# Designing a minibinder against mitochondrial methylglutaconyl-CoA hydratase

The target is mitochondrial methylglutaconyl-CoA hydratase.

Target sequence: MLSWSPVLYSFPLKEEENKDLEVKLLKDKYEGTVVLGMNRPKAKNSFSKNLVKEFYKALDEIENNNRVRCVIIRSLVPGIFCAGADLKERATMPINEVGPFVTRLRGMMAKIHHLSVPVIAALDGAALGGGLEMALACDLRTASHNAKLGLVETKLAIIPGAGGTQRLTRLVGTAKAKELIFTGRVLDGKQSEIIGLVNKSVQQNDENDAAFNAALDLAEEISVNGPIAVSLAKKAINNGSEVDINSGFAYEEAYYAQIIPTKDRVEGLLAFKEKRPPKYRGE

Starting binder sequence: GILSKEQLLEILEKLLEEEQKKSDDDDGDDDDKEANKQIQAILRRMIQLLKSADDDGDDDDDDDLDDLIEVIQIFLFQLFDDDEIEKILS

Co-folded model of the target and the binder:
Amino acid sequence: MLSWSPVLYSFPLKEEENKDLEVKLLKDKYEGTVVLGMNRPKAKNSFSKNLVKEFYKALDEIENNNRVRCVIIRSLVPGIFCAGADLKERATMPINEVGPFVTRLRGMMAKIHHLSVPVIAALDGAALGGGLEMALACDLRTASHNAKLGLVETKLAIIPGAGGTQRLTRLVGTAKAKELIFTGRVLDGKQSEIIGLVNKSVQQNDENDAAFNAALDLAEEISVNGPIAVSLAKKAINNGSEVDINSGFAYEEAYYAQIIPTKDRVEGLLAFKEKRPPKYRGE
Amino acid sequence: GILSKEQLLEILEKLLEEEQKKSDDDDGDDDDKEANKQIQAILRRMIQLLKSADDDGDDDDDDDLDDLIEVIQIFLFQLFDDDEIEKILS
């Protein structure tokens, strides 16, 4: 039986268990970054039961691995990030299974949102409906200029249900969110950056991975920082932004108190005094 | 590649006809009939959306039509195999 030892940790060596989602632990200057690559070309990376199961497994393994610093979610299928609902599977799904499956999708989005490390969606292609809802559940989004992003459910008379009405609204404001949702309008990467839907948009390249490369740059920038501090900052922002500001300060104070006993806090001060790069260990 | 509006409409209408034939000829159970009915409804809605985009007149925002075509095309290829779609195009 393979064990998860600190010396021999590798996600990509479990190929037979991951049919639709590639899990790759990067090395060298990207050490600590995990890439989740969706690979359902015919289905346009739509959410089947199996893809959702593999996401849950990967997210659980990431949460239990204290060497992970950042996660990138991307597509291995050119031109598409994720089409959202698997229309074929949903059409054949017994009506009594639809509700539980949508609940499971919401749970997956919540696991991404609450993951103890930053998650970046790298949008090198279309992110539609539930696909955009997954990208909205991430902390950061990069997009190619030609990526197409939209909560298109109202155009197709299908029911949205995985958090887009809440996360889009909080990100771009109620008026813009209503406009985008009511019309089902699709934005490109440049328009999406202008309204704050994505953090950075970039010109696409011949390899169709320009948004992924921008996500790698962000992940590298994040990974040199104290991982406990990054995790607690994410929690403070996420929890604090859902309450009044005075209650938000209480969240910030509680998370700050967890920094005080860390070895990384001392390492940060010592590295500054010694004029060297800090070596943060997540302790 | 992105299909023209006219190509996409032709494909959608022919696929709707094929799904209607399955409904008429099918000895399947109630789940198969319900799935076929839902696929037909999706196809009808896609056709309606494309035809309604034409009724907006000739404005400068051709990007909205192209975006709609791309979205519908993505869902179409999710629902039907490339071979089925190529056969409709002849």
């Amino acid at each position: 039986m393979l064990s998860w030892s600190p010396v021999l940790y590798s996600f990509p060596l479990k190929e037979e268990e991951n049919k639709d989602l590639e899990v790759k632990l990067l090395k060298d200057k990207y050490e600590g970054t995990v890439v989740l690559g969706m690979n359902r070309p015919k289905a346009k990376n739509s959410f089947s039961k199996n893809l959702v199961k593999e996401f849950y497994k990967a997210l659980d393994e990431i949460e239990n691995n204290n060497r992970v610093r950042c996660v990138i979610i991307r597509s291995l299928v050119p031109g598409i990030f994720c089409a959202g609902a698997d229309l074929k599977e949903r059409a054949t799904m017994p009506i009594n299974e639809v509700g539980p499956f949508v609940t499971r999708l919401r749970g997956m989005m919540a696991k991404i949102h609450h993951l103890s490390v930053p998650v970046i969606a790298a949008l090198d292609g279309a992110a539609l409906g539930g696909g955009l809802e997954m990208a909205l559940a991430c902390d950061l989004r990069t997009a190619s200029h030609n990526a197409k992003l939209g909560l298109v459910e109202t155009k197709l008379a299908i029911i949205p249900g995985a958090g887009g009405t809440q996360r889009l609204t909080r990100l771009v404001g109620t008026a813009k969110a209503k406009e985008l949702i009511f019309t089902g309008r699709v934005l490109d990467g440049k328009q999406s950056e202008i309204i704050g839907l994505v953090n950075k948009s970039v010109q696409q390249n011949d390899e169709n991975d320009a948004a992924f490369n921008a996500a790698l740059d962000l992940a590298e920038e994040i990974s040199v920082n104290g991982p406990i501090a990054v995790s607690l900052a994410k929690k403070a922002i996420n929890n604090g932004s859902e309450v009044d500001i005075n209650s938000g300060f209480a969240y910030e104070e509680a998370y700050y108190a967890q920094i005080i006993p860390t070895k990384d806090r001392v390492e940060g001060l010592l590295a500054f005094k010694e004029k060297r790069p800090p070596k943060y260990r997540g302790e | 590649g992105i299909l023209s509006k006219e190509q996409l409409l032709e494909i959608l209408e022919k696929l709707l006809e094929e799904e209607q034939k399955k409904s008429d000829d099918d000895d399947g159970d109630d789940d198969d009939k319900e799935a076929n009915k839902q696929i037909q409804a999706i196809l009808r809605r896609m056709i309606q959306l494309l035809k309604s985009a034409d009724d907006d007149g000739d404005d400068d925002d051709d990007d909205d039509l192209d975006d709609l075509i791309e979205v519908i095309q993505i869902f179409l290829f999710q629902l039907f195999d490339d071979d089925e779609i190529e056969k409709i195009l002849s």

All structures and changes in binding described here are computed, not measured.

## Val68, Ile70 and Met79

With valine in place of Leu68, isoleucine in place of Glu70 and methionine in place of Leu79, all in the binder's third helix, predicted binding decreases. In the starting design, Leu68 rests on the target's Lys155, Leu79 lies against its Leu87 and Lys88, and Glu70 grazes its Lys148. The variant has no reliable placement, so the cause is unclear and the starting design stays.

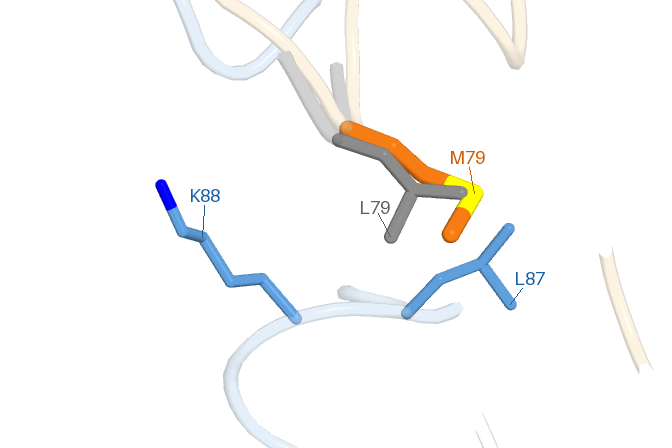
Methionine in place of Leu79, overlaid on the earlier pose by Leu87 and Lys88, with the old side chain gray, the new orange and target residues blue. Dashes in these pictures mark polar contacts in a single prediction; only those that persist from model to model count as bonds in the text.

## Ala46 and Met75

Alanine in place of Met46 and methionine in place of Phe75 make the modelled binder much less sticky, with no dependable pose. Met46, in the second helix, only brushes the target's Leu156, but Phe75 sits among its Ala83, Leu87, Leu128, Val152 and Leu156. A flexible methionine may fill that hydrophobic patch less well than a ring.

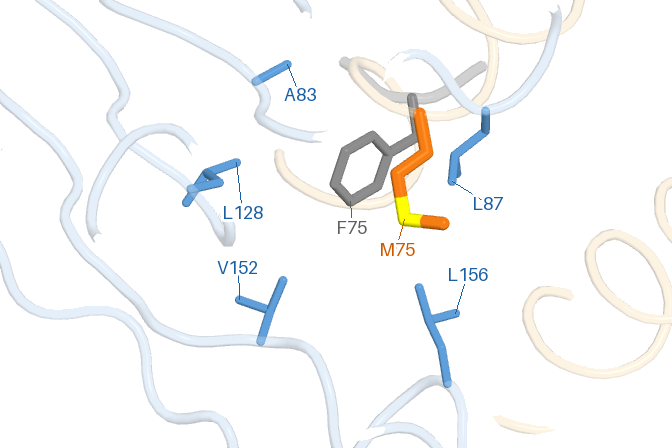
Methionine in place of Phe75, with the target's Ala83, Leu87, Leu128, Val152 and Leu156.

## Asn38 and Trp75

Asparagine in place of Gln38 and tryptophan in place of Phe75 tighten the predicted hold. Asn38, in the second helix, keeps glutamine's contact with the target's Ala91 and adds a hydrogen bond to its backbone. Trp75 trades the target's Ala83 and Leu128 for Lys155 while retaining Leu87, Val152 and Leu156, so the patch seems to accept a larger ring. The binder's Gln78 loses its contact with the target's Asp86 and its bond to the Leu87 backbone. Either substitution could drive the gain, and both enter the best design so far.

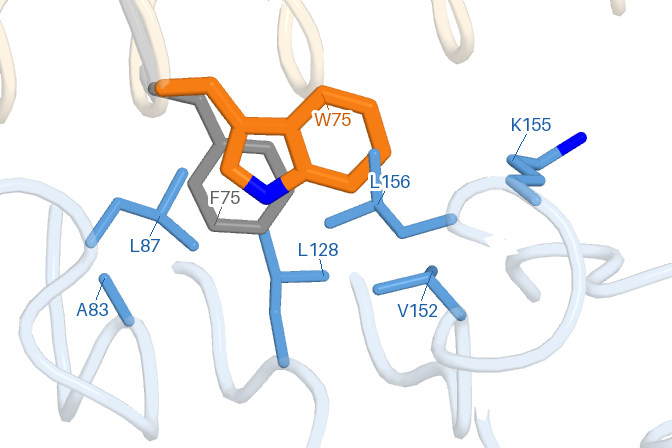
Tryptophan in place of Phe75, amid target residues including Leu87, Val152, Lys155 and Leu156.

## Ser62 and Asp79

Serine in place of Asp62 with aspartate in place of Leu79 looks like a long step backward in the prediction, leaving no trustworthy pose. Asp62 has no lasting target contact, whereas Leu79 leans on the target's Leu87. Putting a charge against that leucine is the likelier problem.

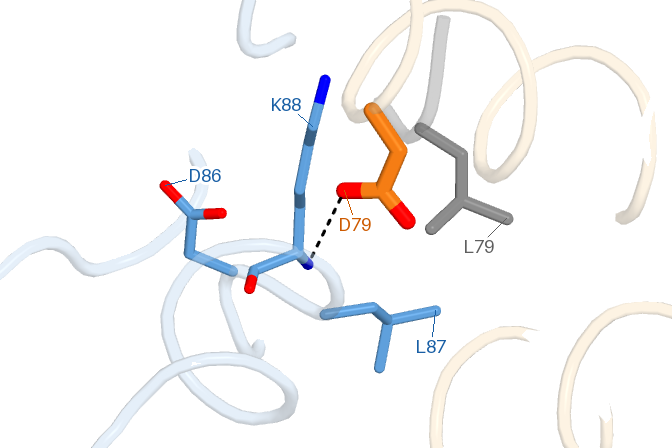
Aspartate in place of Leu79, near the target's Asp86, Leu87 and Lys88.

## Asp38 and Val49

Aspartate in place of Asn38 and valine in place of Leu49 bring a large loss in predicted complex formation. Asp38 still touches the target's Ala91, but the backbone hydrogen bond disappears, plausibly because a carboxylate cannot donate one as an amide does. Val49, like the leucine, only skims the target's Lys155. The binder's Arg45 gains contact with the target's Leu156, evidently too little to compensate.

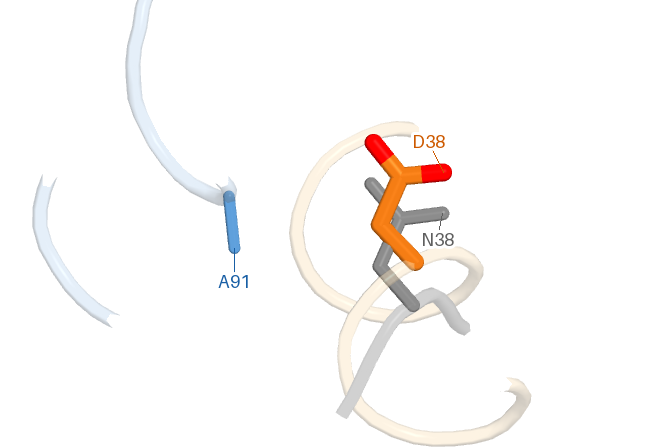
Aspartate in place of Asn38, beside the target's Ala91.

## Glu67 and Phe81

Glutamate in place of Asp67 and phenylalanine in place of Asp81 are predicted to give a far poorer binder. Asp67 forms a salt bridge with the target's Lys148, and Asp81, in a loop, forms another with its Lys88. Phenylalanine cannot pair with a charge and glutamate changes the reach, but without a credible pose neither can be singled out.

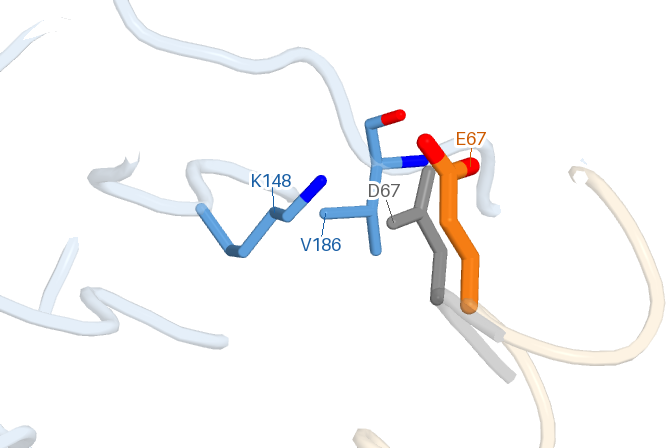
Glutamate in place of Asp67, with the target's Lys148 and Val186.

## Pro68 and Ala79

With proline in place of Leu68 and alanine in place of Leu79, predicted binding falls. Pro68 loses the target's Lys155, and Ala79 hardly reaches its Leu87 and Lys88. The binder's Asp67 also loses its salt bridge, perhaps because proline distorts the helix. New contacts, from the binder's Ile39 to the target's Thr92 and from its Leu65 to the target's Asp188 and Gln191, do not rescue the variant.

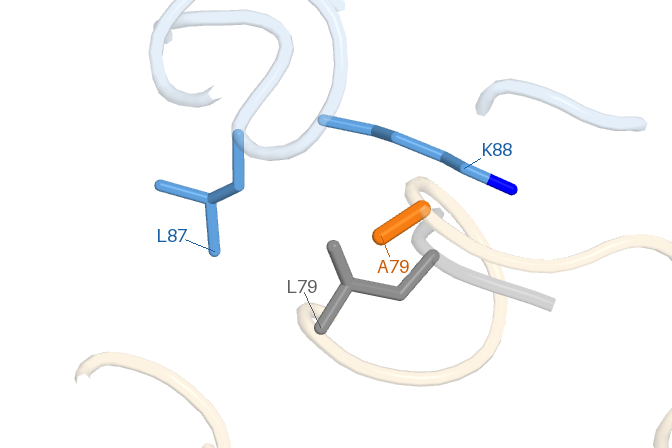
Alanine in place of Leu79, facing the target's Leu87 and Lys88.

## Glu45 and Glu78

Glutamate in place of both Arg45 and Gln78 renders the modelled binder less sticky. Glu45 touches the target's Leu156 but lacks arginine's hydrogen bond to the Lys155 backbone. Glu78 exchanges a bond to the target's Ala85 backbone for bonds to Ser46 and the Leu87 backbone, yet sits close to its Asp86. Repulsion between those acids may outweigh the new bonds.

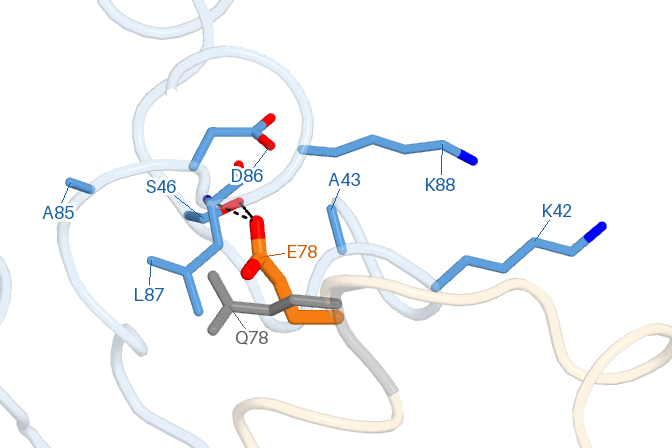
Glutamate in place of Gln78, with target residues including Ser46, Ala85, Asp86 and Leu87.

## Leu35, Ala39 and Ser81

Leucine in place of Ala35, alanine in place of Ile39 and serine in place of Asp81 greatly loosen the predicted hold. Leu35 meets the target's Thr92 just as alanine does, and Ala39 gives up a faint contact with its Ala91. Ser81 cannot keep the salt bridge to the target's Lys88, the clearest loss, though not an isolated one.

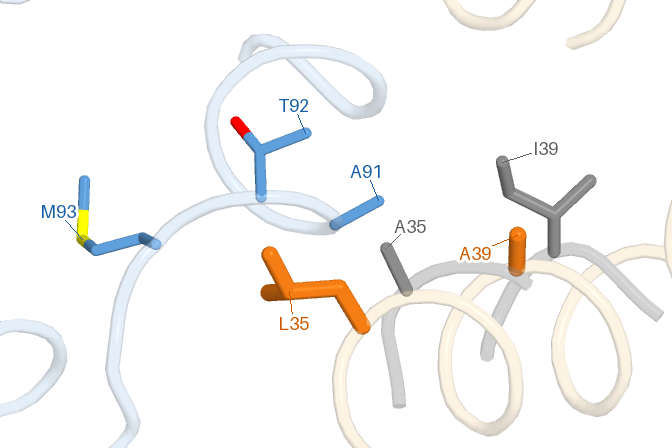
Leucine in place of Ala35 and alanine in place of Ile39, by the target's Ala91, Thr92 and Met93.

## Asn67, Glu77 and Ile78

Asparagine in place of Asp67, glutamate in place of Phe77 and isoleucine in place of Gln78 look like a predicted improvement. Asn67 trades its salt bridge for hydrogen bonds to the target's Lys148 and Val186 backbone, and also lies against that valine. Glu77 keeps phenylalanine's contact with the target's Lys44 and adds a salt bridge. Ile78 gives up the bond to the target's Ala85 backbone but nestles against Ala43, Lys44, Asp86 and Leu87, carrying no charge to repel the aspartate. Although the binder's Ile74 loses the target's Leu128, the three together make the best design so far.

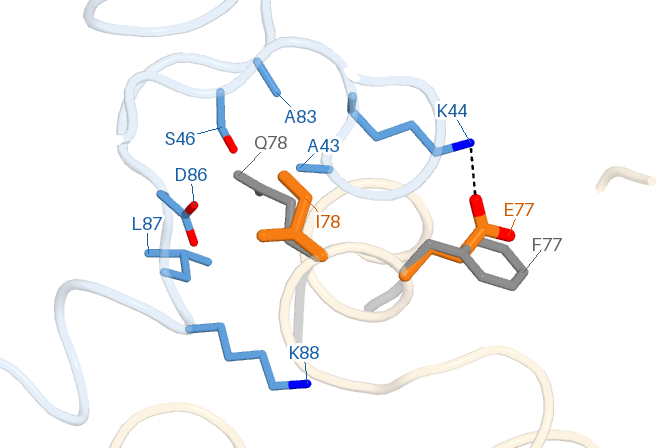
Isoleucine in place of Gln78 and glutamate in place of Phe77, with target residues including Ala43, Lys44, Asp86 and Leu87.

## Ala17 and Glu63

Alanine in place of Glu17 and glutamate in place of Asp63 make little difference to predicted complex formation. Position 17, in the first helix, has no steady target contact either way. Glu63 gains a salt bridge to the target's Lys148 but also approaches its Asp188, so attraction and repulsion may cancel. Neither substitution is kept.

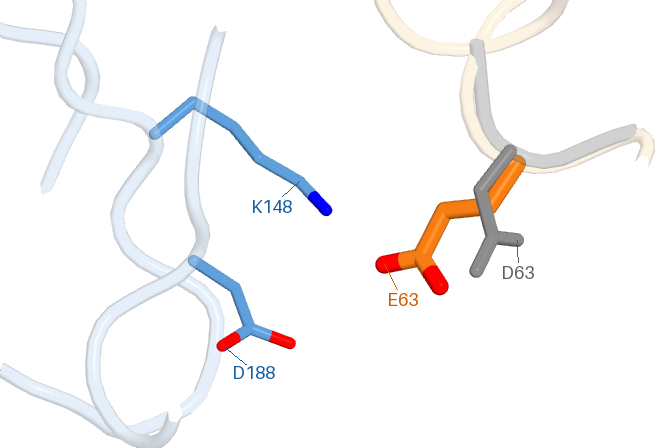
Glutamate in place of Asp63, with the target's Lys148 and Asp188.

## Val39, Arg70 and Tyr77

Valine in place of Ile39, arginine in place of Glu70 and tyrosine in place of Glu77 are expected to give a poorer binder. Positions 39 and 70 remain marginal contacts with the target's Ala91 and Lys148, respectively. Tyr77 only brushes the target's Lys42 and Lys44, and the missing salt bridge is the probable cost.

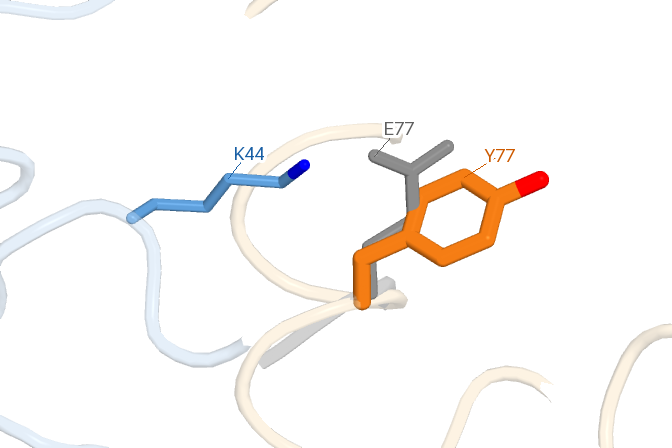
Tyrosine in place of Glu77, beside the target's Lys44.

## Ala45 and His49

With alanine in place of Arg45 and histidine in place of Leu49, predicted binding is about unchanged. Ala45 loses the hydrogen bond to the target's Lys155 backbone, while His49 makes one and preserves leucine's packing there. One bond seems to substitute for the other, and the best design so far stands.

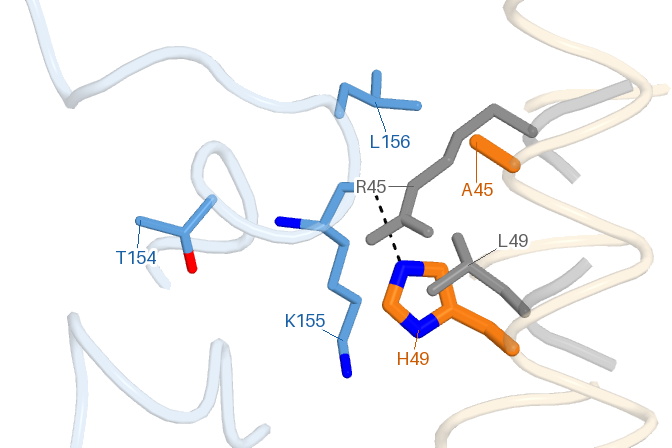
Alanine in place of Arg45 and histidine in place of Leu49, along the target's Thr154, Lys155 and Leu156.

## His49 and Met70

Histidine in place of Leu49 and methionine in place of Glu70 make the modelled binder stickier. His49 again bonds to the target's Lys155 backbone, this time with the binder's Arg45 retained. Met70 settles against the target's Lys148, which glutamate only grazes, presumably using the lysine's hydrocarbon stem. Neither is tested alone, and both are carried forward.

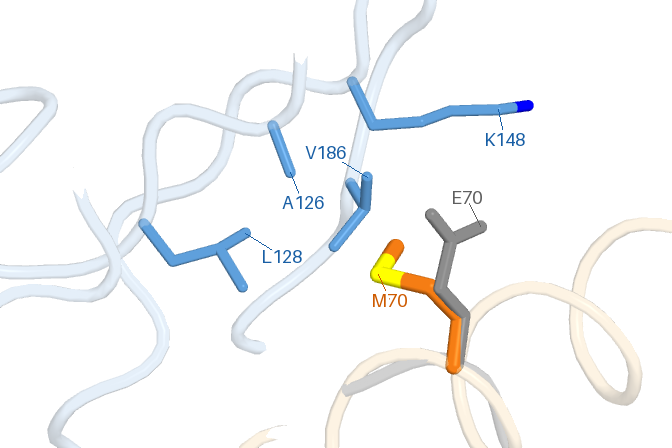
Methionine in place of Glu70, with the target's Ala126, Leu128, Lys148 and Val186.

## Met67 and Asp78

Methionine in place of Asn67 and aspartate in place of Ile78 leave the predicted hold far looser. Met67 touches the target's Lys148 and Val186 but forfeits both hydrogen bonds. Asp78 bonds to the target's Leu87 backbone, yet loses Ala43 and Lys44 and brings its charge close to Asp86, much as Glu78 does. Both substitutions are dropped.

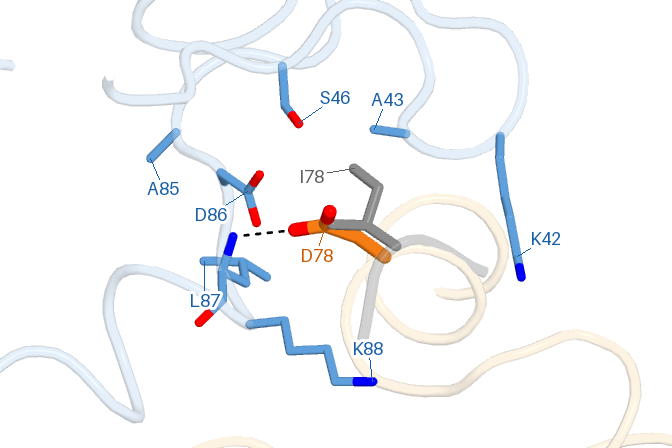
Aspartate in place of Ile78, with target residues including Ala43, Asp86 and Leu87.

## The final design

The best design overall carries Asn38, His49, Asn67, Met70, Trp75, Glu77 and Ile78. It is predicted to bind far better than the starting design, through a confidently modelled interface.

Final binder sequence: GILSKEQLLEILEKLLEEEQKKSDDDDGDDDDKEANKNIQAILRRMIQHLKSADDDGDDDDDDDLDNLIMVIQIWLEILFDDDEIEKILS

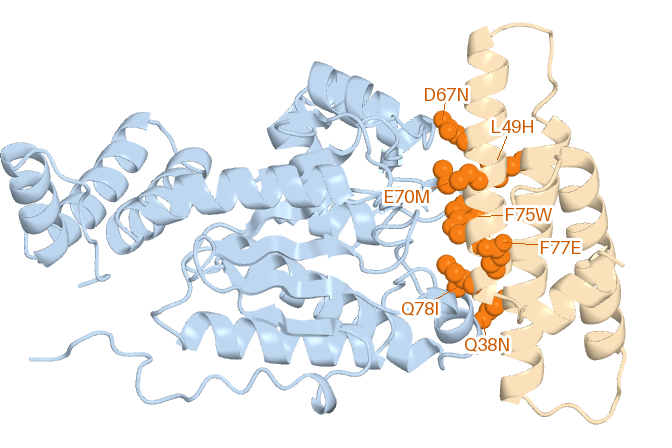
The final complex, with the target pale blue, the binder pale orange and side chains that differ from the start as orange spheres.

## What this target wants

The predictions favor a hydrophobic center on the binder's third helix: a large aromatic at 75 against the target's Leu87, Val152 and Leu156, isoleucine at 78 and leucine at 79 against its Leu87, and leucine at 68 against its Lys155.

Around that center, they favor side chains that can hydrogen bond to the target's backbone: Asn38 to Ala91, His49 to Lys155 and Asn67 to Val186. Acids at binder positions 77 and 81 pair with the target's Lys44 and Lys88, while Met70 rests along its Lys148.

Since substitutions always come in groups, the warnings are inferences. The predictions argue against an acid at 78, beside the target's Asp86, or at 38 or 79, against proline at 68 or methionine at 75, and against giving up the salt bridges at 77 and 81.